# Mutations in an antibody Fv modelled against a DUF2867 domain-containing protein

The target was a DUF2867 domain-containing protein from a candidate division NC10 bacterium.

Target sequence: MPGGGRIDPADHLRRPWRVHALAAAERLALHDVWEVATPLAPGVTLAAWLEAFRGEPRSLASRALFGVRAALGRVLRLDPGSAGFVAAYQEPDEQLFRIANRTVTAFLHVSVADRRPRLAVYVRPKGRLGRAYMQLIEPFRRWVVYPAMLAAGGRAAVRLNRDHPSPRPLP

Starting Fv, with heavy (HC) and light (LC) chains each numbered sequentially: VH: EVQLLESGGGLVQPGGSLRLSCAASGFTFEDYDMAWVRQAPGKGLEWVSLLESGDDETYYADSVKGRFTISRDNSKNTLFLQMNRLRVEDTAVYFCVRKNEQLGNGFDLWGRGTLVTVSS VL: DIQMTQSPSTLSASVGDRVTMTCRASQTVYLFLAWYQQKPGKAPKLLIYQASSLQSGIPSRFSGSGSGTEFTLTISSLQPDDVATYYCQQGLLPYTFGLGTKVEIK

Folding the sequences together gives this model.
């Protein structure tokens, strides 16, 4: 599997992440967890990986999907485009980003587990409109958005690992 | 023009009931979380109740649970607070407020307030 | 419940002074902190949201900083129009406010 794959959400929930207390307080549920296949070399931090990941070029399919989502938002009277995620906290092994709009409140939890970066999505849909919106975009998230993000995340990990010699073989 | 206008305050005896109304205008009322915040004379601010957009889930401060009920009528752009079994310590100016989740749950719009006095 | 402690309770300064007041939470509120200005007989007005973001229409002399449990509101050059009581509010249910800092001009 290039880039990575889905993780059983139960594995993420069993780990003692800081996000659990805040997700409970804001009544968000873990929706899905995605893990980058390439482990980070020792010395490569989550912060460095995240910065490299943000610099990765977006695919044409990803740009087209973003355009469709923006057009759909105008038709359904949702917020225009993406309102920016805002950091709720940043720790060495996990960072949390939050967004809220008329259809959802969501967390993007970025973490490192067993040297592999993870992207975990927590959501609280708002009413019938929010639930319908989440159902509508689910196939595009699953088959287009996350595979592209995992591939970009994997490329970022490979690039950073070249600059950080490992004292022992990676798995 | 974006505004909130409260009404229904007044003088009431302990144990009595009162219903506050809040007329909203200039924004899509049903899309926003709405709340009540009160301020006793000469005192600070206290959150009272929240009504969340979407499913209209409701939340209350412990001091008013079981006595106060928040509700709204989206067809009339009106928020309500039904206050039962009123106590002297419920005396305050009651503000209708709009909560904005994108702003970290800050209250970005406030009404002028309506005074509720609970006294024998 | 998360207790919010503001200091000082009263602050007296001259026009043009840099004024700083603090708000402390009894446990982390992350960035969910707002600052309000209230003048006598008026409703509060949102100044700062998410600890450091300036609300639309608020003069740039107001700024906020901090995260977690310790937060600061600063007025870079106090003006007569800034005489008011300032409240902080944390944004995790149940929402709570500080007791306020009253700002006066000497």
């Amino acid at each position: 599997m290039p880039g990575g794959g889905r993780i059983d959400p139960a594995d993420h929930l069993r780990r003692p992440w800081r996000v659990h207390a805040l997700a409970a307080a804001e009544r968000l549920a873990l929706h899905d967890v995605w893990e980058v296949a390439t482990p980070l070399a020792p010395g490569v931090t989550l912060a460095a990986w995240l910065e490299a990941f943000r610099g990765e070029p977006r695919s044409l399919a990803s740009r087209a999907l973003f355009g469709v989502r923006a057009a759909l938002g105008r038709v359904l009277r949702l917020d225009p485009g993406s309102a920016g995620f805002v950091a709720a906290y940043q720790e060495p092994d996990e960072q949390l980003f939050r967004i809220a709009n008329r259809t959802v409140t969501a967390f993007l939890h970025v973490s490192v587990a067993d040297r592999r970066p993870r992207l975990a999505v927590y959501v609280r849909p708002k009413g019938r409109l929010g639930r319908a919106y989440m159902q509508l975009i689910e196939p595009f998230r699953r088959w287009v958005v996350y595979p592209a993000m995992l591939a970009a995340g994997g490329r970022a990990a490979v690039r950073l690992n070249r600059d950080h010699p490992s004292p022992r073989p990676l798995p | 023009e974006v505004q909130l206008l409260e009404s229904g305050g007044g003088l009431v005896q302990p144990g009595g009931s009162l219903r506050l109304s809040c007329a909203a205008s200039g924004f899509t009322f049903e899309d926003y979380d709405m709340a009540w915040v009160r301020q006793a004379p000469g005192k600070g601010l206290e959150w009272v109740s929240l009504l969340e957009s979407g499913d209209d889930e409701t939340y209350y401060a412990d001091s008013v649970k079981g006595r106060f009920t928040i509700s709204r009528d989206n067809s009339k752009n009106t928020l309500f607070l039904q206050m039962n079994r009123l106590r002297v310590e419920d005396t305050a100016v009651y503000f209708c407020v709009r909560k904005n989740e994108q702003l970290g749950n800050g209250f970005d719009l406030w009404g002028r307030g309506t005074l509720v006095t609970v006294s024998s | 419940d998360i207790q919010m402690t503001q200091s000082p309770s009263t602050l007296s300064a001259s026009v043009g002074d840099r004024v700083t007041m603090t708000c402390r939470a009894s446990q982390t509120v992350y960035l969910f902190l707002a600052w309000y200005q209230q003048k006598p007989g008026k409703a509060p007005k949102l100044l700062i949201y998410q600890a450091s973001s300036l609300q639309s229409g608020i003069p740039s002399r107001f700024s906020g900083s901090g995260s977690g449990t310790e937060f600061t509101l600063t007025i870079s050059s106090l003006q007569p129009d800034d005489v008011a009581t300032y409240y902080c509010q944390q944004g995790l249910l149940p929402y709570t406010f500080g007791l306020g800092t009253k700002v006066e001009i000497k």

All structures and effects on binding were computational predictions, not measurements.

Round 1. HC Ser53Asp and Glu101Asp were combined with LC Phe32Leu and Leu93Thr. HC Glu101 had bonded to target Arg98, Thr105, Arg124 and Lys126, and LC Phe32 had rested against target Leu22 and Arg98; the other two made marginal contact. The set appeared highly unfavorable to predicted binding. No reliable pose emerged, so the starting design remained the template for further mutation.

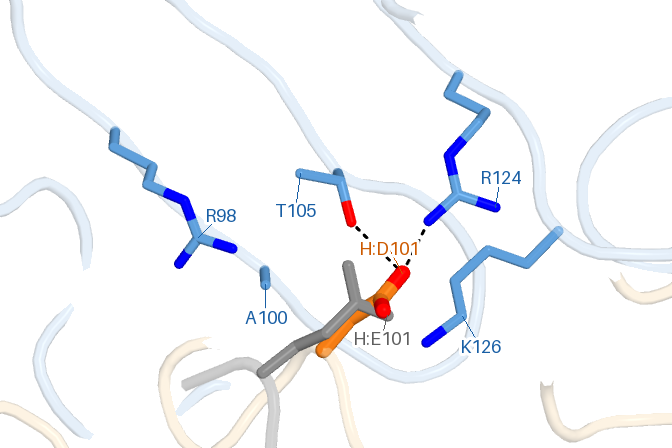
HC Glu101Asp near target Arg98, Thr105, Arg124 and Lys126, with the old side chain gray, the new one orange and target residues blue. Only one of the repeated predictions is pictured each time, with dashes for its possible hydrogen bonds; a bond that most other predictions lack is treated as absent in the text.

Round 2. HC Tyr59Ser and Gln102Phe replaced residues that had packed against and hydrogen-bonded to target Arg27 and Ala100, respectively. With both made, modelled binding was severely compromised. The complex could not be placed confidently, perhaps because serine lacks tyrosine's reach and phenylalanine lacks glutamine's hydrogen-bonding amide.

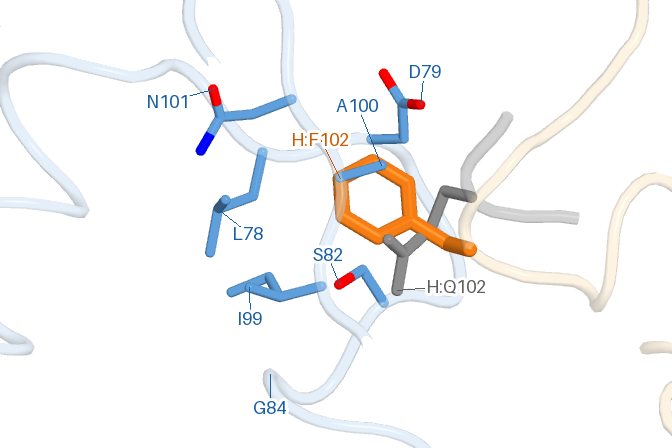
HC Gln102Phe near target Ile99, Ala100 and Asn101.

Round 3. HC Glu101Trp removed the salt bridges to target Arg124 and Lys126, while LC Leu93Tyr replaced a residue that grazed target Arg27. The pair left the Fv a weaker predicted binder. HC Trp101 lay against target Ile99 and Ala100, LC Tyr93 found no lasting partner, and the pose shifted, breaking salt bridges to target Arg27 and Arg131. Hydrophobic packing apparently did not compensate for lost charge pairing.

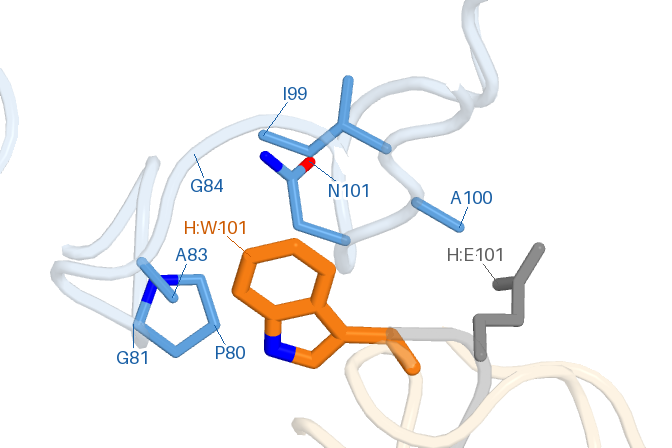
HC Glu101Trp near target Ile99 and Ala100, with the old binder superposed on the new pose.

Round 4. LC Leu33Phe and Pro94Arg altered CDR-L1 and CDR-L3 residues with no persistent target contact. The variant was predicted to enhance affinity and became the template. Neither new residue engaged the target, but the pose moved: HC Glu30 paired with target Arg102, HC Ser53 formed a backbone hydrogen bond with target Lys126, and HC Asp55 exchanged target Arg131 for Arg124. The benefit was presumably indirect, perhaps through loop shape.

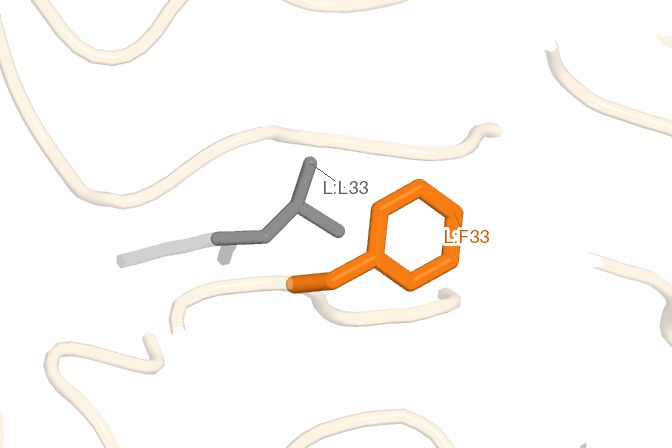
LC Leu33Phe, with no target residue near enough to show.

Round 5. HC Gly54Arg, Tyr59Ser and Glu101Asp accompanied LC Leu31Asp. The old residues had, in order, skirted target Arg102 and Lys126, hydrogen-bonded to Arg27, paired with Arg98, and lain against Ala87 and Ala88. Predicted affinity fell sharply. No dependable pose was found; arginine beside basic residues and aspartate against alanines were both plausible liabilities.

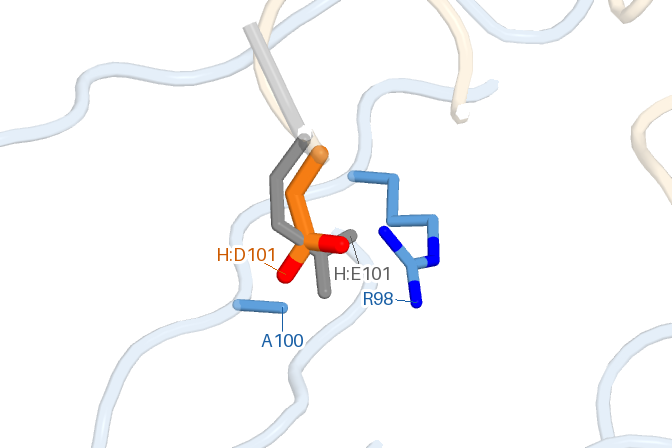
HC Glu101Asp near target Arg98 and Ala100, with the variant superposed on the earlier pose.

Round 6. The HC received Asp31Glu, Ser53Ala, Asp55Ser and Asn105His. The two aspartates had paired with target Arg102 and Arg124, the serine had bonded to target Lys126, and the asparagine had brushed target Arg98. When these were modelled, the complex was destabilized. In a shifted pose, HC His105 hydrogen-bonded to target Glu26, but the other three bonds vanished, probably outweighing that gain.

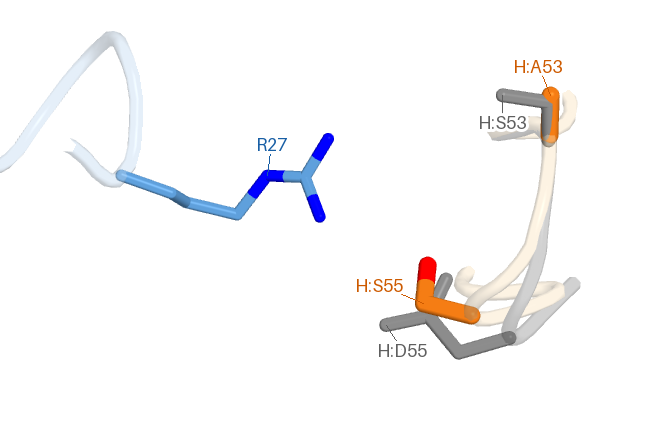
HC Asp55Ser and Ser53Ala near target Arg27, with the old binder superposed on the new pose.

Round 7. HC Glu30Asp and Glu101Asp shortened the partners of target Arg102 and Arg98, while LC Val29Leu and Ser52Thr changed noncontacting residues. The set seemed favorable to predicted binding and was carried forward. HC Asp30 lost its salt bridge, but in the new pose HC Asp101 engaged target Arg98, Ala100, Thr105 and Lys126, and HC Asp55 regained target Arg131. The shorter acid may have suited this site, although its presence in rounds 1 and 5 showed that it was no guarantee.

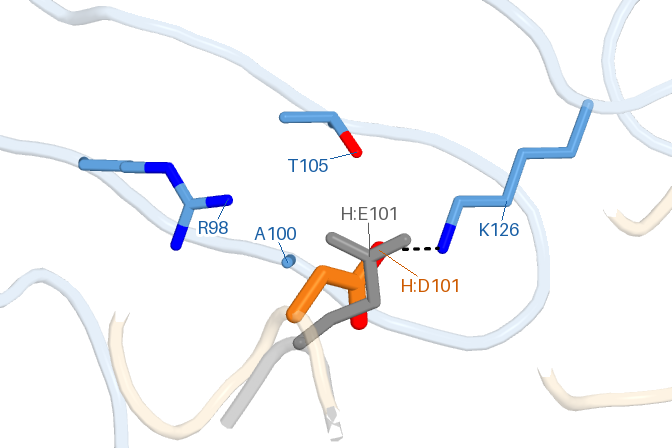
HC Glu101Asp near target Arg98, Ala100, Thr105 and Lys126, with the old binder superposed on the new pose.

Round 8. HC Leu103Tyr and LC Gly91Ala enlarged two CDR3 residues without stable target contacts. Together they impaired modelled binding. Neither gained a partner, and contacts elsewhere with target Ala25, Arg27 and Arg131 were lost, suggesting that the added bulk disturbed neighboring loops.

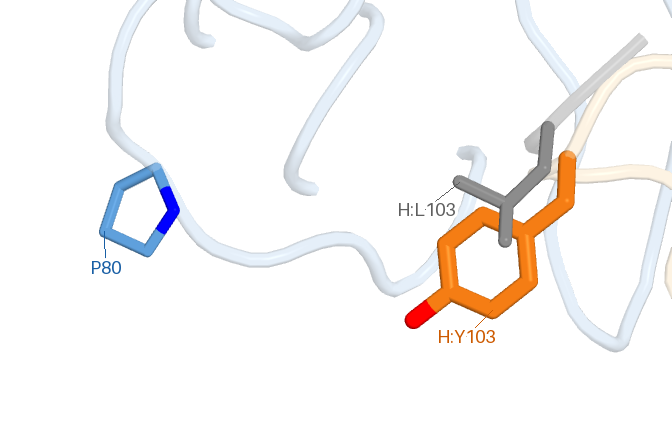
HC Leu103Tyr near target Pro80.

Round 9. HC Gly54Lys, Asp101Asn and Asn105Phe were joined by LC Gln50Met. HC Asp101 had held its four target partners and HC Asn105 had bonded to target Arg98; the others made glancing contact. The result was a much weaker predicted binder. The pose shifted, HC Asn101 kept only a backbone bond, HC Phe105 disengaged, and HC Lys54 approached target Arg102. Less favorable electrostatics probably outweighed the packing of LC Met50 against target Val86 and Ala88.

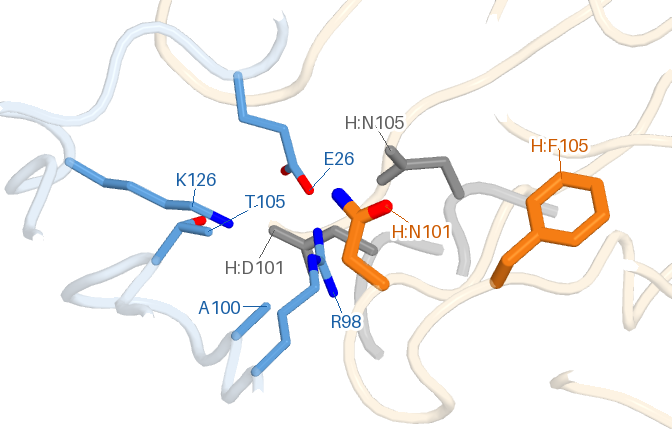
HC Asp101Asn and Asn105Phe near target Glu26, Arg98, Thr105 and Lys126.

Round 10. HC Asn100Gln was combined with LC Leu31Ile, Leu92Val and Leu93Phe. LC Leu31 had contacted target Ala88, and LC Leu92 had covered target Leu22 and Ala25; the others contributed little contact. The variant was predicted to reduce affinity greatly. Its pose was uncertain, leaving the cause unresolved, although valine may have been too short for the target helix.

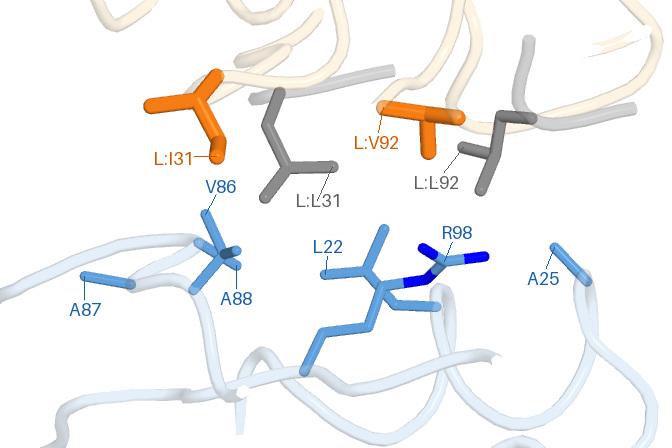
LC Leu31Ile and Leu92Val near target Leu22, Ala25 and Ala88.

Round 11. HC Asp101Thr removed the acid paired with target Lys126, while LC Leu29Val, Thr52Ser and Arg94Pro restored noncontacting starting residues. Computed affinity weakened markedly. The Fv shifted, and HC Thr101 only grazed target Ala100. Losing the carboxylate was a likely cause, though the reversions may have contributed.

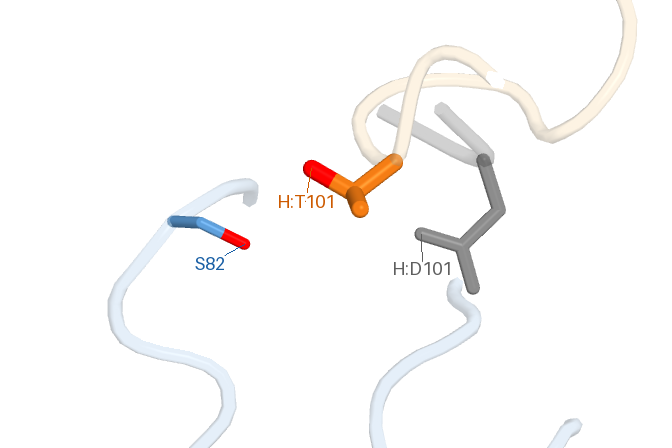
HC Asp101Thr near target Ser82, with the old binder superposed on the new pose.

Round 12. HC Asp31Ser and Glu57Asp accompanied LC Leu31Ile and Leu93Thr. HC Asp31 had paired with target Arg102 and LC Leu31 had packed against target Ala88; the others had little or no contact. The modelled complex was stabilized, and this variant became the template. The salt bridge disappeared, but LC Ile31 retained target Ala88 and neighboring LC Phe32 gained target Phe107, suggesting improved hydrophobic fit.

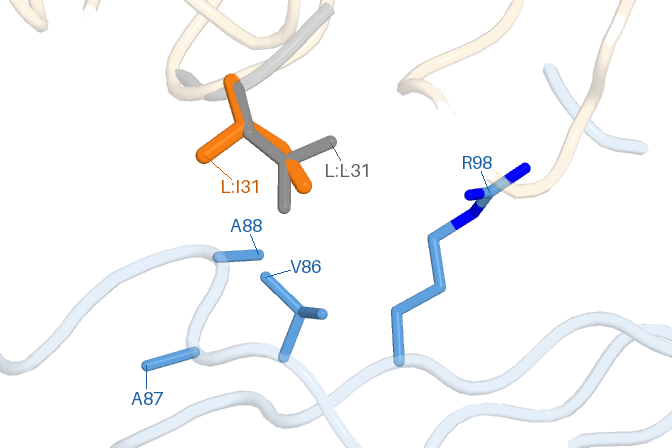
LC Leu31Ile near target Val86, Ala87 and Ala88.

Round 13. HC Asp55Leu and Tyr59Phe removed the polar groups bonded to target Arg131 and Arg27. The pair appeared unfavorable to predicted binding. HC Phe59 still lay against target Arg27, but both bonds were lost, and new contacts with target Arg102 and Arg124 apparently did not compensate.

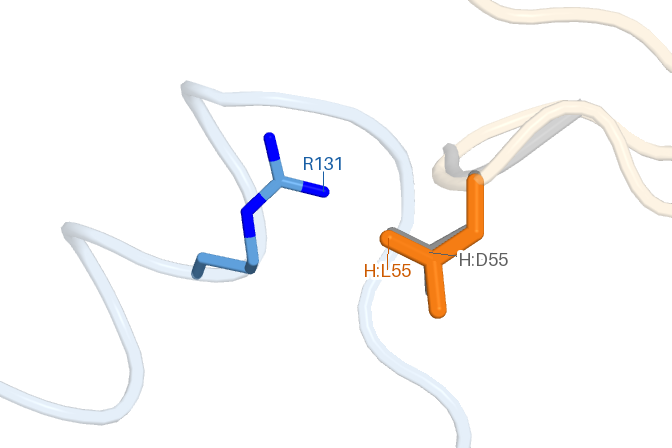
HC Asp55Leu near target Arg131, with the old binder superposed on the new pose.

Round 14. HC Gly54Tyr, beside target Lys126 and Gly127, was combined with LC Tyr30Phe, Ile31Tyr and Leu92Phe, whose predecessors had covered target Leu22, Ala25, Ala88 and Tyr89. Making all four severely compromised predicted binding. No credible pose was obtained, possibly because three additional rings crowded the interface.

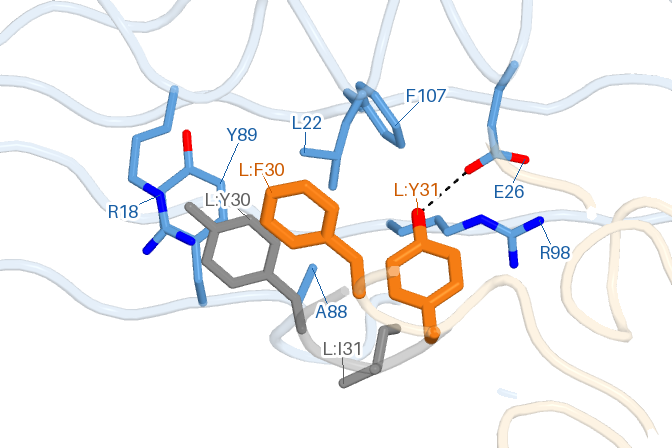
LC Ile31Tyr and Tyr30Phe near target Leu22, Ala88 and Tyr89.

Round 15. HC Ser31Asp and Asp57Glu reverted a residue grazing target Arg102 and one without contacts. They left the Fv an about equally good predicted binder, and the template was retained. The salt bridge to target Arg102 returned without evident benefit, implying that the round 12 gain came from its LC mutations.

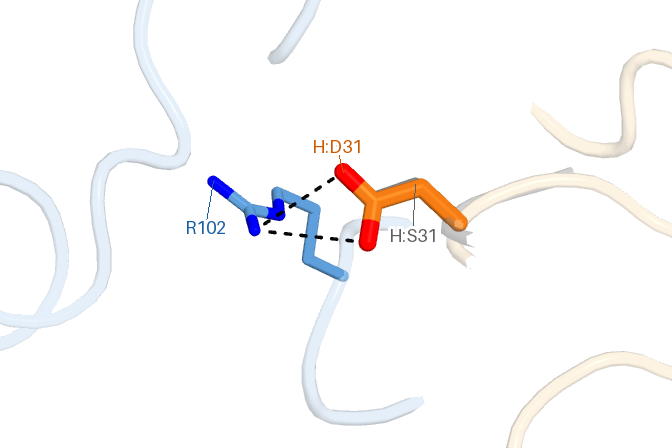
HC Ser31Asp near target Arg102.

Round 16. HC Asp55Asn neutralized the partner of target Arg131, and LC Tyr30Met replaced the ring against target Leu22 and Tyr89. The variant was strongly affinity-reducing in the model. LC Met30 kept both contacts, but LC Phe32 lost target Leu22 and HC Asn55 disengaged. Lost charge pairing and looser packing may both have mattered.

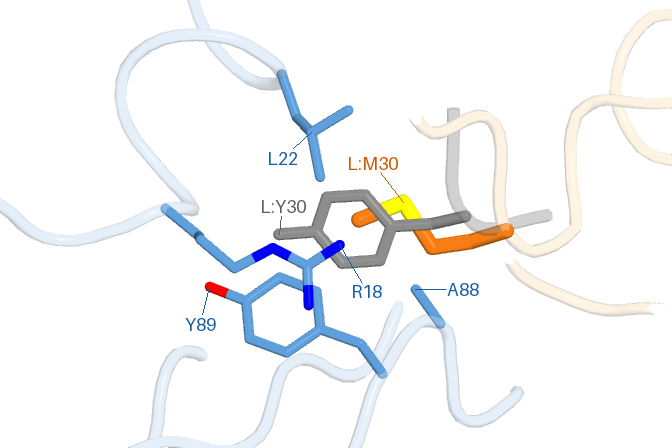
LC Tyr30Met near target Leu22 and Tyr89.

Round 17. HC Gly54Asn, Asp55Glu and Tyr59His altered residues facing target Lys126, Arg131 and Arg27, while LC Phe32Asn removed a ring contacting target Leu22, Glu26, Arg98 and Phe107. Predicted affinity dropped steeply. HC Glu55 kept the salt bridge and HC Asn54 met target Lys126, but HC His59 and LC Asn32 made only faint contact, pointing to lost aromatic packing.

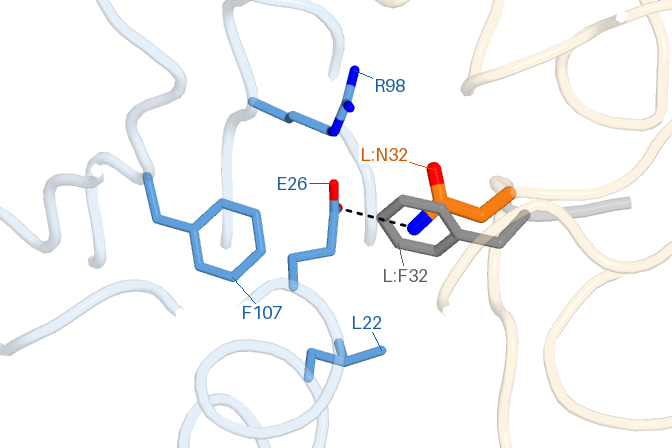
LC Phe32Asn near target Leu22, Glu26, Arg98 and Phe107.

The round 12 design was the best overall, with a confidently modelled interface and far better predicted binding than the start. It carried HC Glu30Asp, Asp31Ser, Glu57Asp and Glu101Asp, and LC Val29Leu, Leu31Ile, Leu33Phe, Ser52Thr, Leu93Thr and Pro94Arg.

Final sequence: VH: EVQLLESGGGLVQPGGSLRLSCAASGFTFDSYDMAWVRQAPGKGLEWVSLLESGDDDTYYADSVKGRFTISRDNSKNTLFLQMNRLRVEDTAVYFCVRKNDQLGNGFDLWGRGTLVTVSS VL: DIQMTQSPSTLSASVGDRVTMTCRASQTLYIFFAWYQQKPGKAPKLLIYQATSLQSGIPSRFSGSGSGTEFTLTISSLQPDDVATYYCQQGLTRYTFGLGTKVEIK

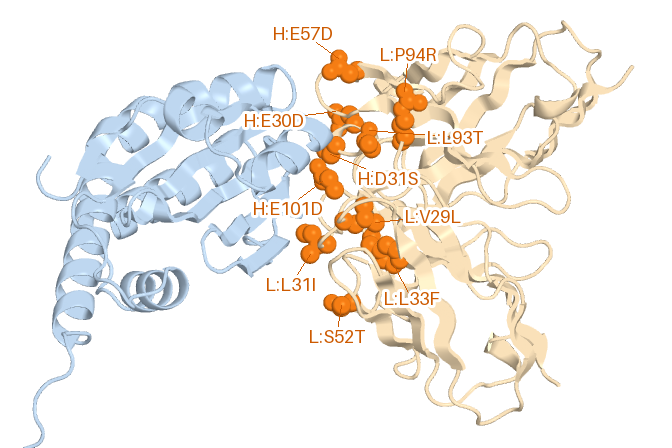
The final complex, with the target pale blue, the binder pale orange and side chains differing from the start as orange spheres.

Because mutations were tested in groups, individual preferences remained inferences. The predictions favored acids at HC positions 52, 55 and 101, facing target Arg27, Arg131 and Lys126, with HC Tyr59 also engaging target Arg27. Amides at HC Gln102 and Asn105 supplied hydrogen bonds to target Ala100, Glu26 and Arg98. On the LC, the predictions favored aromatic Tyr30 and Phe32 and aliphatic Ile31 and Leu92 over target Leu22, Ala25, Ala88, Tyr89 and Phe107. A salt bridge to target Arg102 appeared dispensable. The changes to avoid, by these predictions, were neutralizing HC position 55 or 101, enlarging HC Gly54, and replacing HC Tyr59 or LC Tyr30, Phe32 or Leu92.